Editing a nanobody against a bacterial DNA-packaging protein

The target is a DNA-packaging protein from bacteria, and the sequence used here may be just one domain of it.

Target sequence: MTIEELYQAARIRVRKAVSDDLDADVRRVVNTAIADMKRIRIDDSWLSNPSDPLIVETILSYVKANYSIDTNAYPILSGIYDMNITKLKGDSRYFSVAPEPEQEEGGAPDDGMSDHIDSSGGEAGG

Starting nanobody: QVQLVESGGALVQPGGSLRLSCAASGFTVSDRNMRWYRQAPGKEREWVAGMQPVRGRTSYEDSVKGRFTISRDDARNTVYLQMNSLKPEDTAVYYCNVLVAGNYWGQGTQVTVSS

Predicted starting complex, target first:
């Protein structure tokens, strides 16, 4: 997912009252969670457009915990966050460049009218 | 290394005031949601007050609203809880809390409100 889609998912997690200030605050909190993952040496390729389920869940748990004031909910939410951080620290895949996403056919450029006759091999897309 | 140290707890009479301090190291307090919790004997730990990062928007549990004030001194990397009009039901161990690539609590400071 894109970073913007992650901001929207985080916003939904704290949605009880909508305001412009809350949007900015939620983005700040997401960015803080990402910075903490860099602090524990997760490679930036996992973090620029996060799609890994454990990374996404960790960020969303951090956001939920930050906006929780319920005595019963906060220990659970902060515990989930703490556990996910521990899992990330223990999995060396996250210290190396993330695998490239699967490419699907069907998005090829269609600009073939002018200078494209023989440059067909270099398109696809991406 | 993340560390939180609370201080300022004391024995005070009803109607009195105290200021608690939470000295932080290993992170910058203005970048974090900083929280005060308290735990009375035989009760579960409960949220008291919080301060959001950057703009420092504050929030309070209903029973302390208007009596307690959370504030922050960025130069000293310290969070405060000013407690006024103290009541016997405010008797508790007070803790500060933060999430920084982990979940951290101080050791707490005892506040006792008794005549």
């Amino acid at each position: 997912m894109t970073i913007e889609e992650l901001y929207q998912a985080a916003r939904i997690r704290v949605r009880k009252a909508v305001s412009d200030d809350l949007d900015a605050d939620v983005r700040r909190v997401v960015n803080t969670a990402i910075a903490d993952m860099k602090r524990i040496r997760i490679d930036d390729s996992w973090l620029s457009n996060p799609s890994d389920p454990l990374i996404v869940e960790t960020i969303l748990s951090y956001v939920k915990a930050n906006y929780s004031i319920d005595t019963n909910a906060y220990p659970i939410l902060s515990g989930i966050y703490d556990m996910n951080i521990t899992k990330l620290k223990g999995d060396s895949r996250y210290f190396s460049v993330a695998p490239e996403p699967e490419q699907e056919e069907g998005g090829a450029p269609d600009d073939g009218m002018s200078d494209h006759i023989d440059s067909s091999g270099g398109e696809a897309g991406g | 290394q993340v560390q939180l140290v609370e201080s300022g707890g004391a024995l005070v009479q009803p109607g009195g005031s105290l200021r608690l301090s939470c000295a932080a190291s290993g992170f910058t307090v203005s970048d974090r949601n900083m929280r005060w919790y308290r735990q009375a004997p035989g009760k579960e730990r409960e949220w008291v007050a919080g301060m959001q990062p950057v703009r420092g928007r504050t929030s309070y549990e209903d029973s302390v609203k208007g009596r307690f004030t959370i504030s922050r001194d960025d130069a000293r990397n310290t969070v405060y809880l000013q407690m006024n009009s103290l009541k016997p039901e405010d008797t508790a161990v007070y803790y500060c809390n933060v999430l920084v690539a982990g979940n951290y609590w101080g050791q707490g400071t005892q506040v006792t409100v008794s005549s």

The site is mostly helical. On the target, D25, R28, T32, D36 and R39 form a polar, charged stretch, while Y62, Y67, Y74 and Y81 offer aromatic surface, with I69 and D70 in a loop. The starting nanobody meets it with all three CDRs and a little framework. Numbering is sequential along each chain and follows no antibody scheme.

Each candidate is made from the best design so far, the parent, and compared with it. All structures and effects on binding are a prediction model's estimates, presumably reasonable, and none has been measured.

1. L99I, in CDR3, makes predicted affinity much lower. The parent's leucine nestles among target Y62, Y74, S78 and Y81, whereas the isoleucine candidate cannot be placed reliably on the target. The side chains are equally large and greasy, so shape is the likely issue: isoleucine branches closer to the backbone.

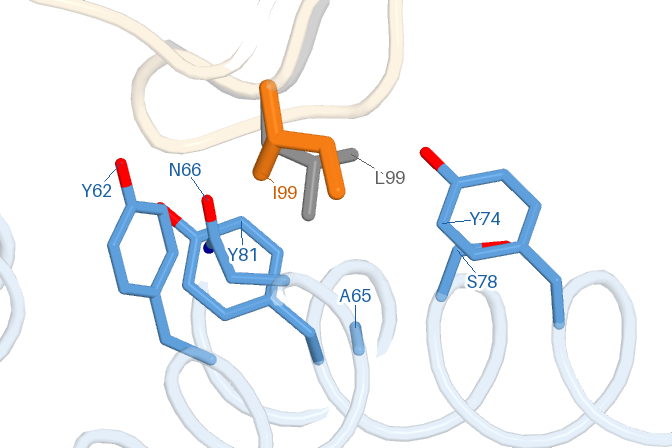
L99I overlaid on the parent's pose near target Y62, Y74, S78 and Y81, with the old side chain gray, the new one orange and target residues blue. Each close-up shows one of several predicted models, with close polar atoms joined by dashes; some don't hold up in repeat predictions, and the text doesn't count them.

2. With R57I/L99D, predicted affinity is far lower, and no dependable binding mode emerges. Binder R57, in CDR2, has no persistent target contact to lose. I suspect L99D, since it would bury a carboxylate among the target's tyrosines, but the pair does not separate the edits.

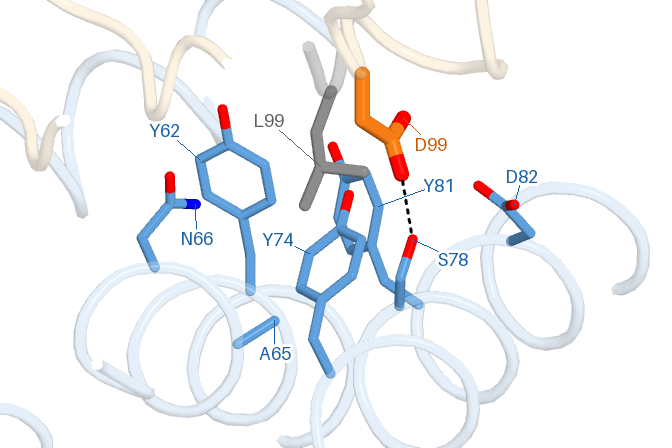
L99D among target Y62, Y74, S78 and Y81.

3. G102Y, in CDR3, leaves predicted affinity much lower. The glycine only grazes target Y81 and D82; the tyrosine reaches target K89 and hydrogen-bonds to it. Other contacts appear too, including one from binder S30 to target R28, but the backbone bond from binder A101 to target Y81 goes. The ring may gain its reach by disturbing the loop.

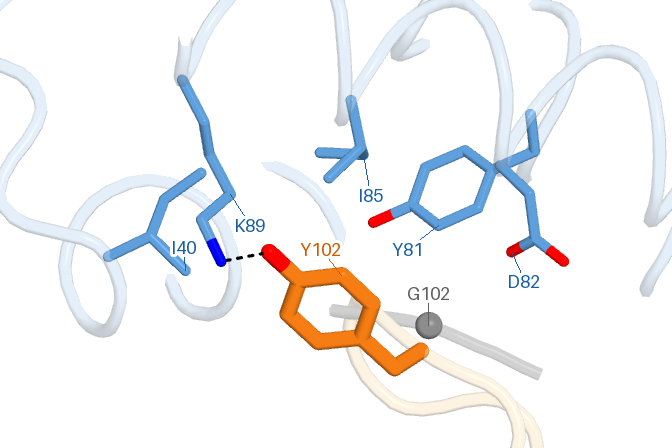
G102Y beside target Y81, D82, I85 and K89.

4. G102K also gives much lower predicted affinity. Lysine does no more than brush target Y81 and D82, forming no salt bridge. Binder R55, L99 and N103 pick up polar contacts, while binder G26 loses its backbone bond to target R39. These exchanges hardly explain so large a drop; perhaps the loop needs glycine's small size or backbone freedom.

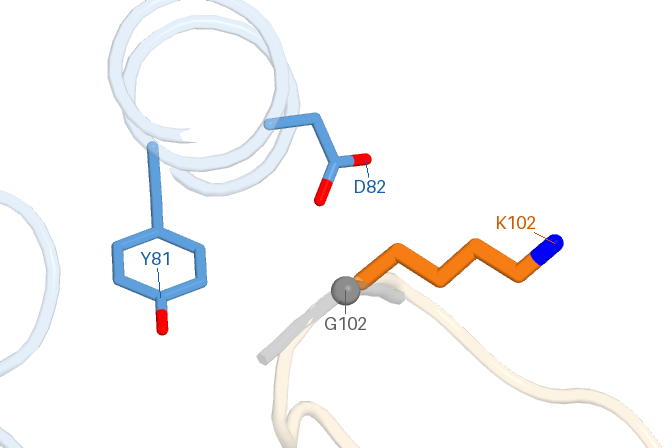
G102K beside target Y81 and D82.

5. Q52N, in CDR2, yields higher predicted affinity and becomes the parent. Glutamine rests against target Y67, while the shorter asparagine only skims target D25 and R28. Binder N33 gains a hydrogen bond to the side chain of target N66, and binder R32 slips off target T32. Any benefit seems indirect, possibly from letting CDR1 settle against the target's N66.

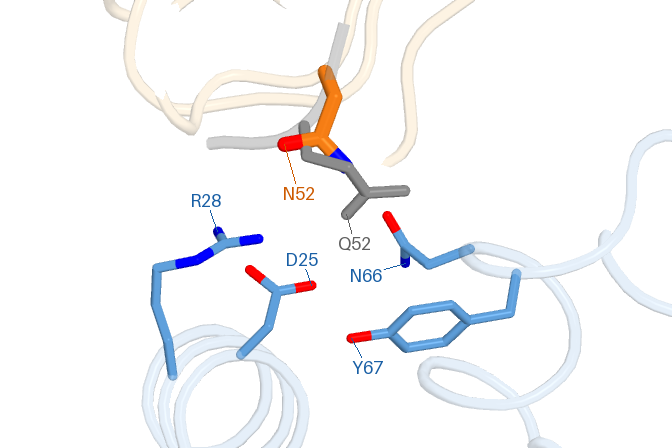
Q52N with target D25, R28, N66 and Y67.

6. For R35L/N97D, predicted affinity is much lower, and the complex has no trustworthy pose. In the parent, R35 of CDR1 hydrogen-bonds to the backbone of target A65, N66 and S68 and leans on Y74. N97 of CDR3 touches and hydrogen-bonds to that same tyrosine. The pair removes a positive charge and adds a negative one, and this candidate alone cannot assign the blame.

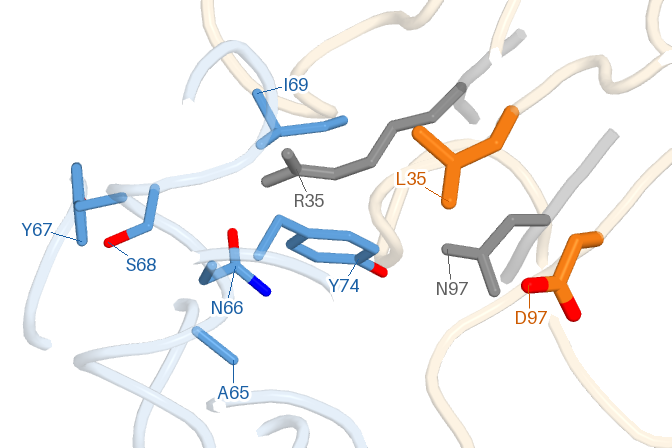
R35L/N97D near target A65, N66, S68, I69 and Y74.

7. R35L by itself makes predicted affinity higher and is carried forward. Leucine gives up arginine's bonds to the target backbone and lies against target I69 and Y74, while binder N103 loses a hydrogen bond to target S78. A hydrophobic side chain plausibly suits this patch because it avoids the cost of stripping water from a charge. The comparison also implicates N97D in the previous candidate, at least alongside L35.

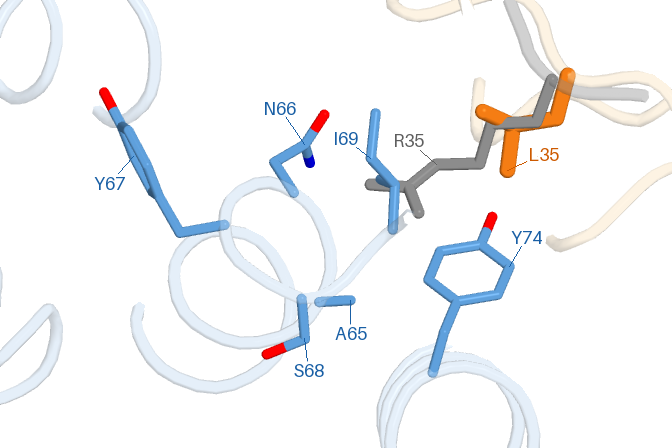
R35L near target A65, N66, S68, I69 and Y74.

8. Predicted affinity is much lower with R32S, in CDR1. In this parent the arginine lies along target T32, forms a salt bridge with D36 and hydrogen-bonds to Y62, despite the like charge of target R39 nearby. With serine, the model finds no convincing placement. Serine presumably lacks the length and charge to tie these residues together.

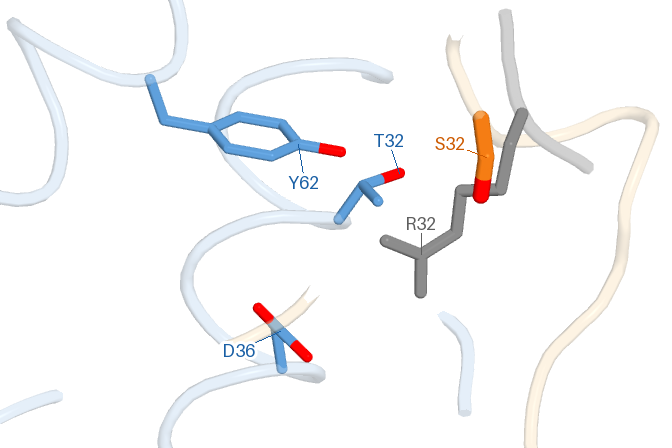
R32S facing target T32, D36 and Y62.

9. G102E sends predicted affinity far lower. The glycine sits just within reach of target Y81, D82 and I85, and with glutamate the docking becomes uncertain. Repulsion from target D82 could contribute, but aromatic, positive and negative replacements have all fared badly. A need for glycine itself is the simpler inference.

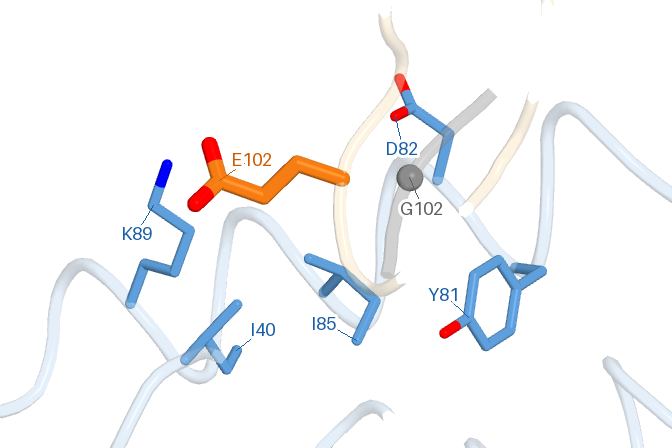
G102E near target Y81, D82, I85 and K89.

10. F27I/G102K has much lower predicted affinity and no reliable pose. Binder F27, in CDR1, makes only glancing contact with target R39, as G102 does with target Y81, D82 and I85. G102K was costly on an earlier parent and could suffice here, which leaves the effect of F27I unknown.

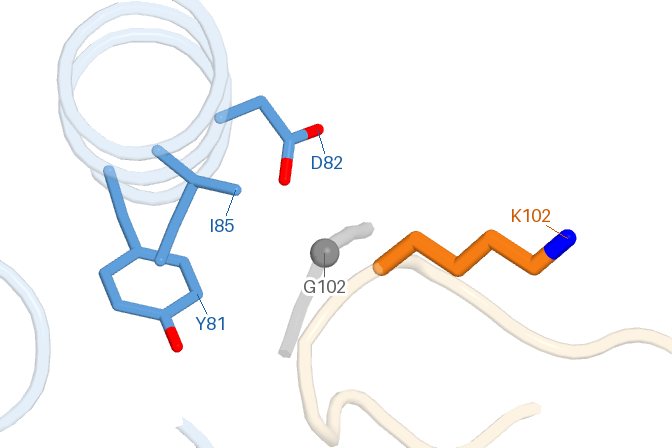
G102K near target Y81, D82 and I85.

11. With R55K/A101S, predicted affinity is again much lower. In CDR2, lysine scarcely reaches target D21, with which the parent's arginine forms a salt bridge. In CDR3, serine keeps alanine's backbone bonds to target D36 and Y81 and adds a bond to the D36 backbone, but loses the snug fit against D36 and R39. Binder V100 also leaves target R39. Lost packing may outweigh the new bond, though neither edit is isolated.

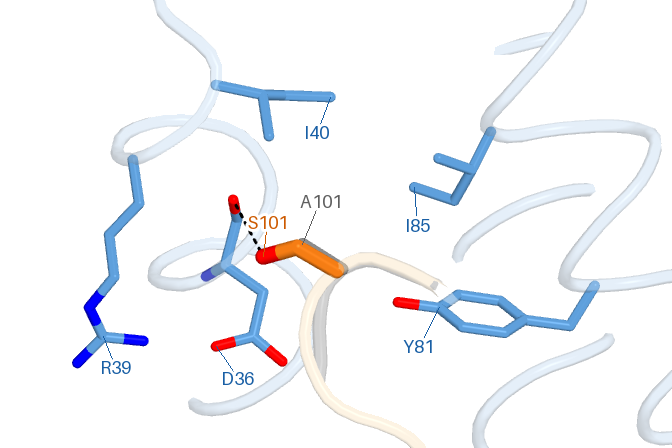
A101S among target D36, R39, I40 and Y81.

12. N33S/Y104T gives lower predicted affinity. Serine in CDR1 still touches target I69 but loses asparagine's hydrogen bonds to the backbone and side chain of target N66. In CDR3, threonine drops Y104's faint contact with target K89. Elsewhere, binder L99 trades target Y81 for A65 and a backbone bond to Y62, while binder G26 and R32 lose hydrogen bonds. Losing the hold on N66 is a plausible cause, but Y104T may contribute.

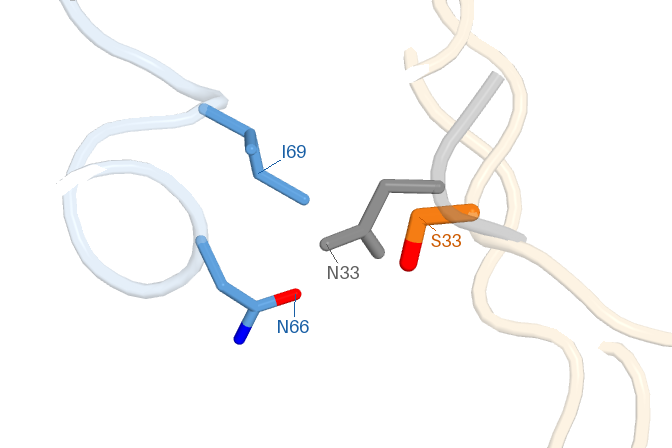
N33S beside target N66 and I69.

13. N97I makes predicted affinity much lower. Isoleucine cannot replace asparagine's hydrogen bond to target Y74, and the candidate finds no well-defined position. Taken with N97D, this suggests that the spot suits a small, neutral amide better than either a hydrocarbon or a charge.

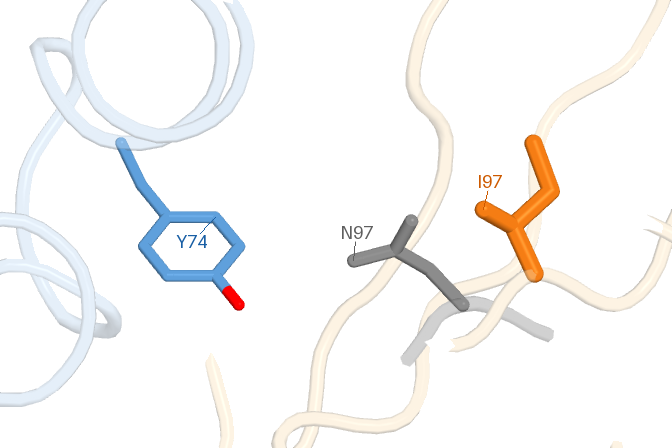
N97I beside target Y74.

14. For R32K/Y104S, predicted affinity is far lower. Lysine keeps the positive charge but only brushes target T32 and Y62, with no salt bridge to D36, and S104 has no lasting target contact. Binder A101 gains contacts with target R39 and I40, but binder G26 and V100 lose R39, and N33 loses the backbone of target N66. Charge alone seems a poor substitute for arginine's broad guanidinium group, although Y104S clouds the comparison.

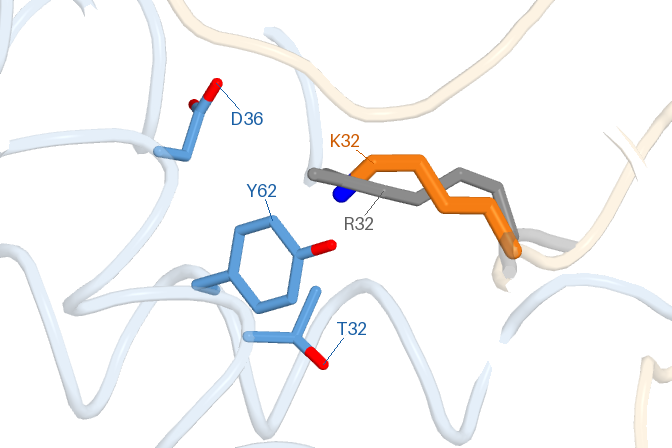
R32K facing target T32, D36 and Y62.

15. R32H/R55S comes out with lower predicted affinity. Histidine sits against target T32 and D36 and hydrogen-bonds to D36, but the salt bridge and the bond to target Y62 are gone. S55 no longer reaches target D21. Binder A101 gains target I40 and loses its backbone bond to D36, and both it and V100 come away from target R39. Histidine may preserve part of arginine's role, which would fit the milder loss.

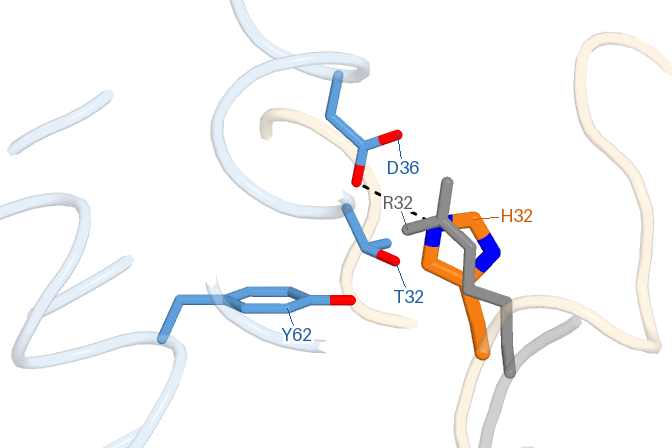
R32H facing target T32, D36 and Y62.

16. Predicted affinity is much lower with R55D/N103H. Aspartate loses the salt bridge and brings a negative charge toward acidic target D21 and D25. In CDR3, histidine exchanges N103's backbone bond to target D82 for a hydrogen bond to S78, and touches Y74, S78 and D82. Binder N97 loses its bond to target Y74, and A101 leaves target R39. Charge repulsion, crowding around Y74, or both could be responsible.

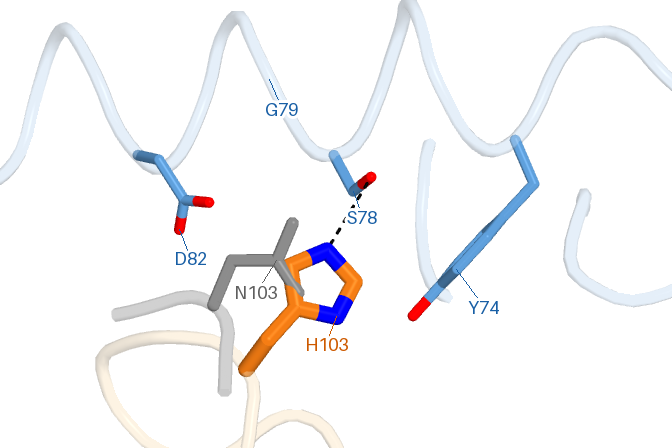
N103H near target Y74, S78, G79 and D82.

17. V54A/R55L, both in CDR2, gives higher predicted affinity and becomes the parent. Valine rests on target R28, whereas alanine merely skirts R28 and D25. Leucine abandons the salt bridge to target D21 and settles against D25. That bridge is evidently dispensable in this pair, perhaps because exposed ion pairs compete with water. The smaller alanine may make room for leucine, but neither edit can take the credit alone.

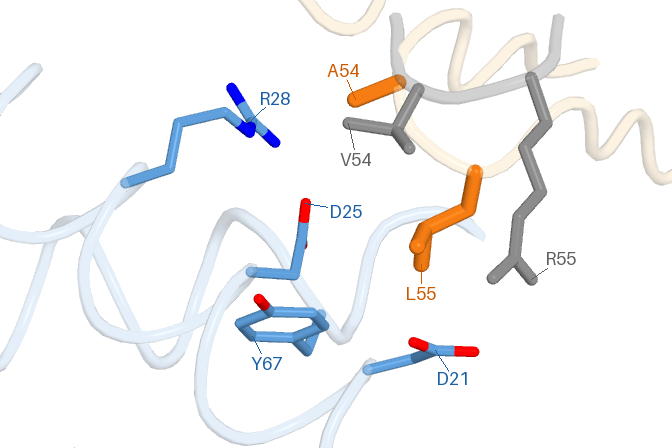
V54A/R55L near target D21, D25, R28 and Y67.

18. R32W/Y104V results in much lower predicted affinity, with no credible binding mode. The edits remove arginine's links to target T32, D36 and Y62 and tyrosine's slight contact with target K89. Tryptophan is bulky and cannot form the salt bridge, so the result fits the other changes at binder position 32, though Y104V may add to it.

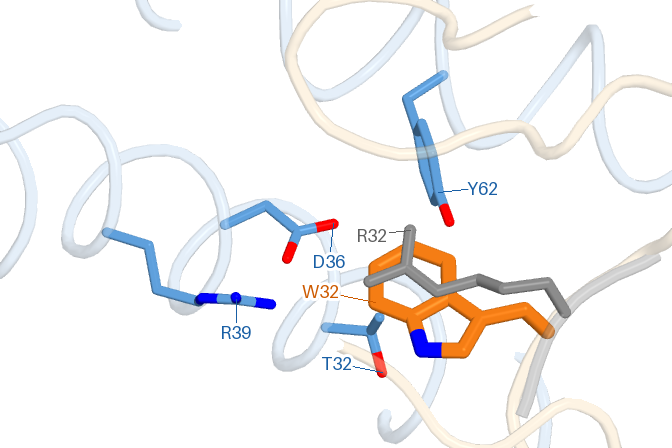
R32W near target T32, D36, R39 and Y62.

The best design overall is candidate 17, carrying R35L/Q52N/V54A/R55L. Its predicted affinity is much higher than that of the start, and its interface is modelled with confidence.

Final nanobody: QVQLVESGGALVQPGGSLRLSCAASGFTVSDRNMLWYRQAPGKEREWVAGMNPALGRTSYEDSVKGRFTISRDDARNTVYLQMNSLKPEDTAVYYCNVLVAGNYWGQGTQVTVSS

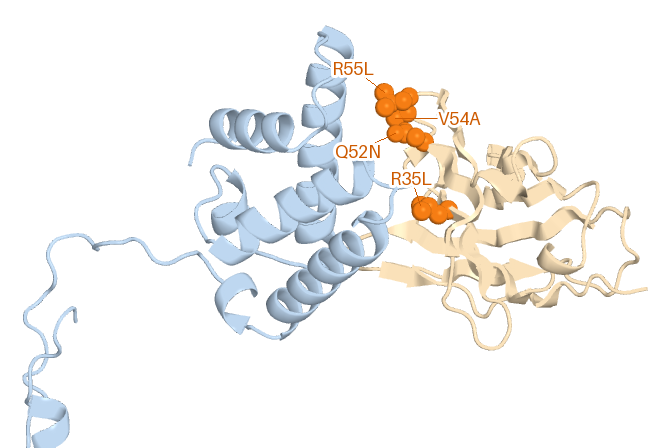
The final complex, with the target pale blue, the binder pale orange and side chains that differ from the start as orange spheres.

The predictions favor a binder that covers the target's tyrosines with well-shaped hydrophobic groups and surrounds them with specific polar contacts. That means leucine at binder 99, among target Y62, Y74, S78 and Y81, and leucine at binder 35, against target I69 and Y74. Arginine is preferred at binder 32 for target D36 and Y62, and asparagine at binder 97 for target Y74. Asparagine at binder 33 probably helps by holding target N66.

In CDR2, the predictions favor asparagine at 52 and the combination of alanine at 54 with leucine at 55, beside target D25 and R28. In CDR3, they favor keeping G102 and, less certainly, A101 and N103, whose backbones bond to target D36, Y81 and D82. The final model also places binder G26 and V100 at target R39, Y37 at target Y74, W47 at target I69 and D70, and S59 at target D70, though these positions are untested.

The changes to avoid are a side chain at binder 102, a replacement for R32, isoleucine at 97 or 99, and aspartate at 97 or probably 99. A new hydrogen bond is no guarantee of higher predicted affinity here, and a residue that hardly touches the target can still be difficult to replace.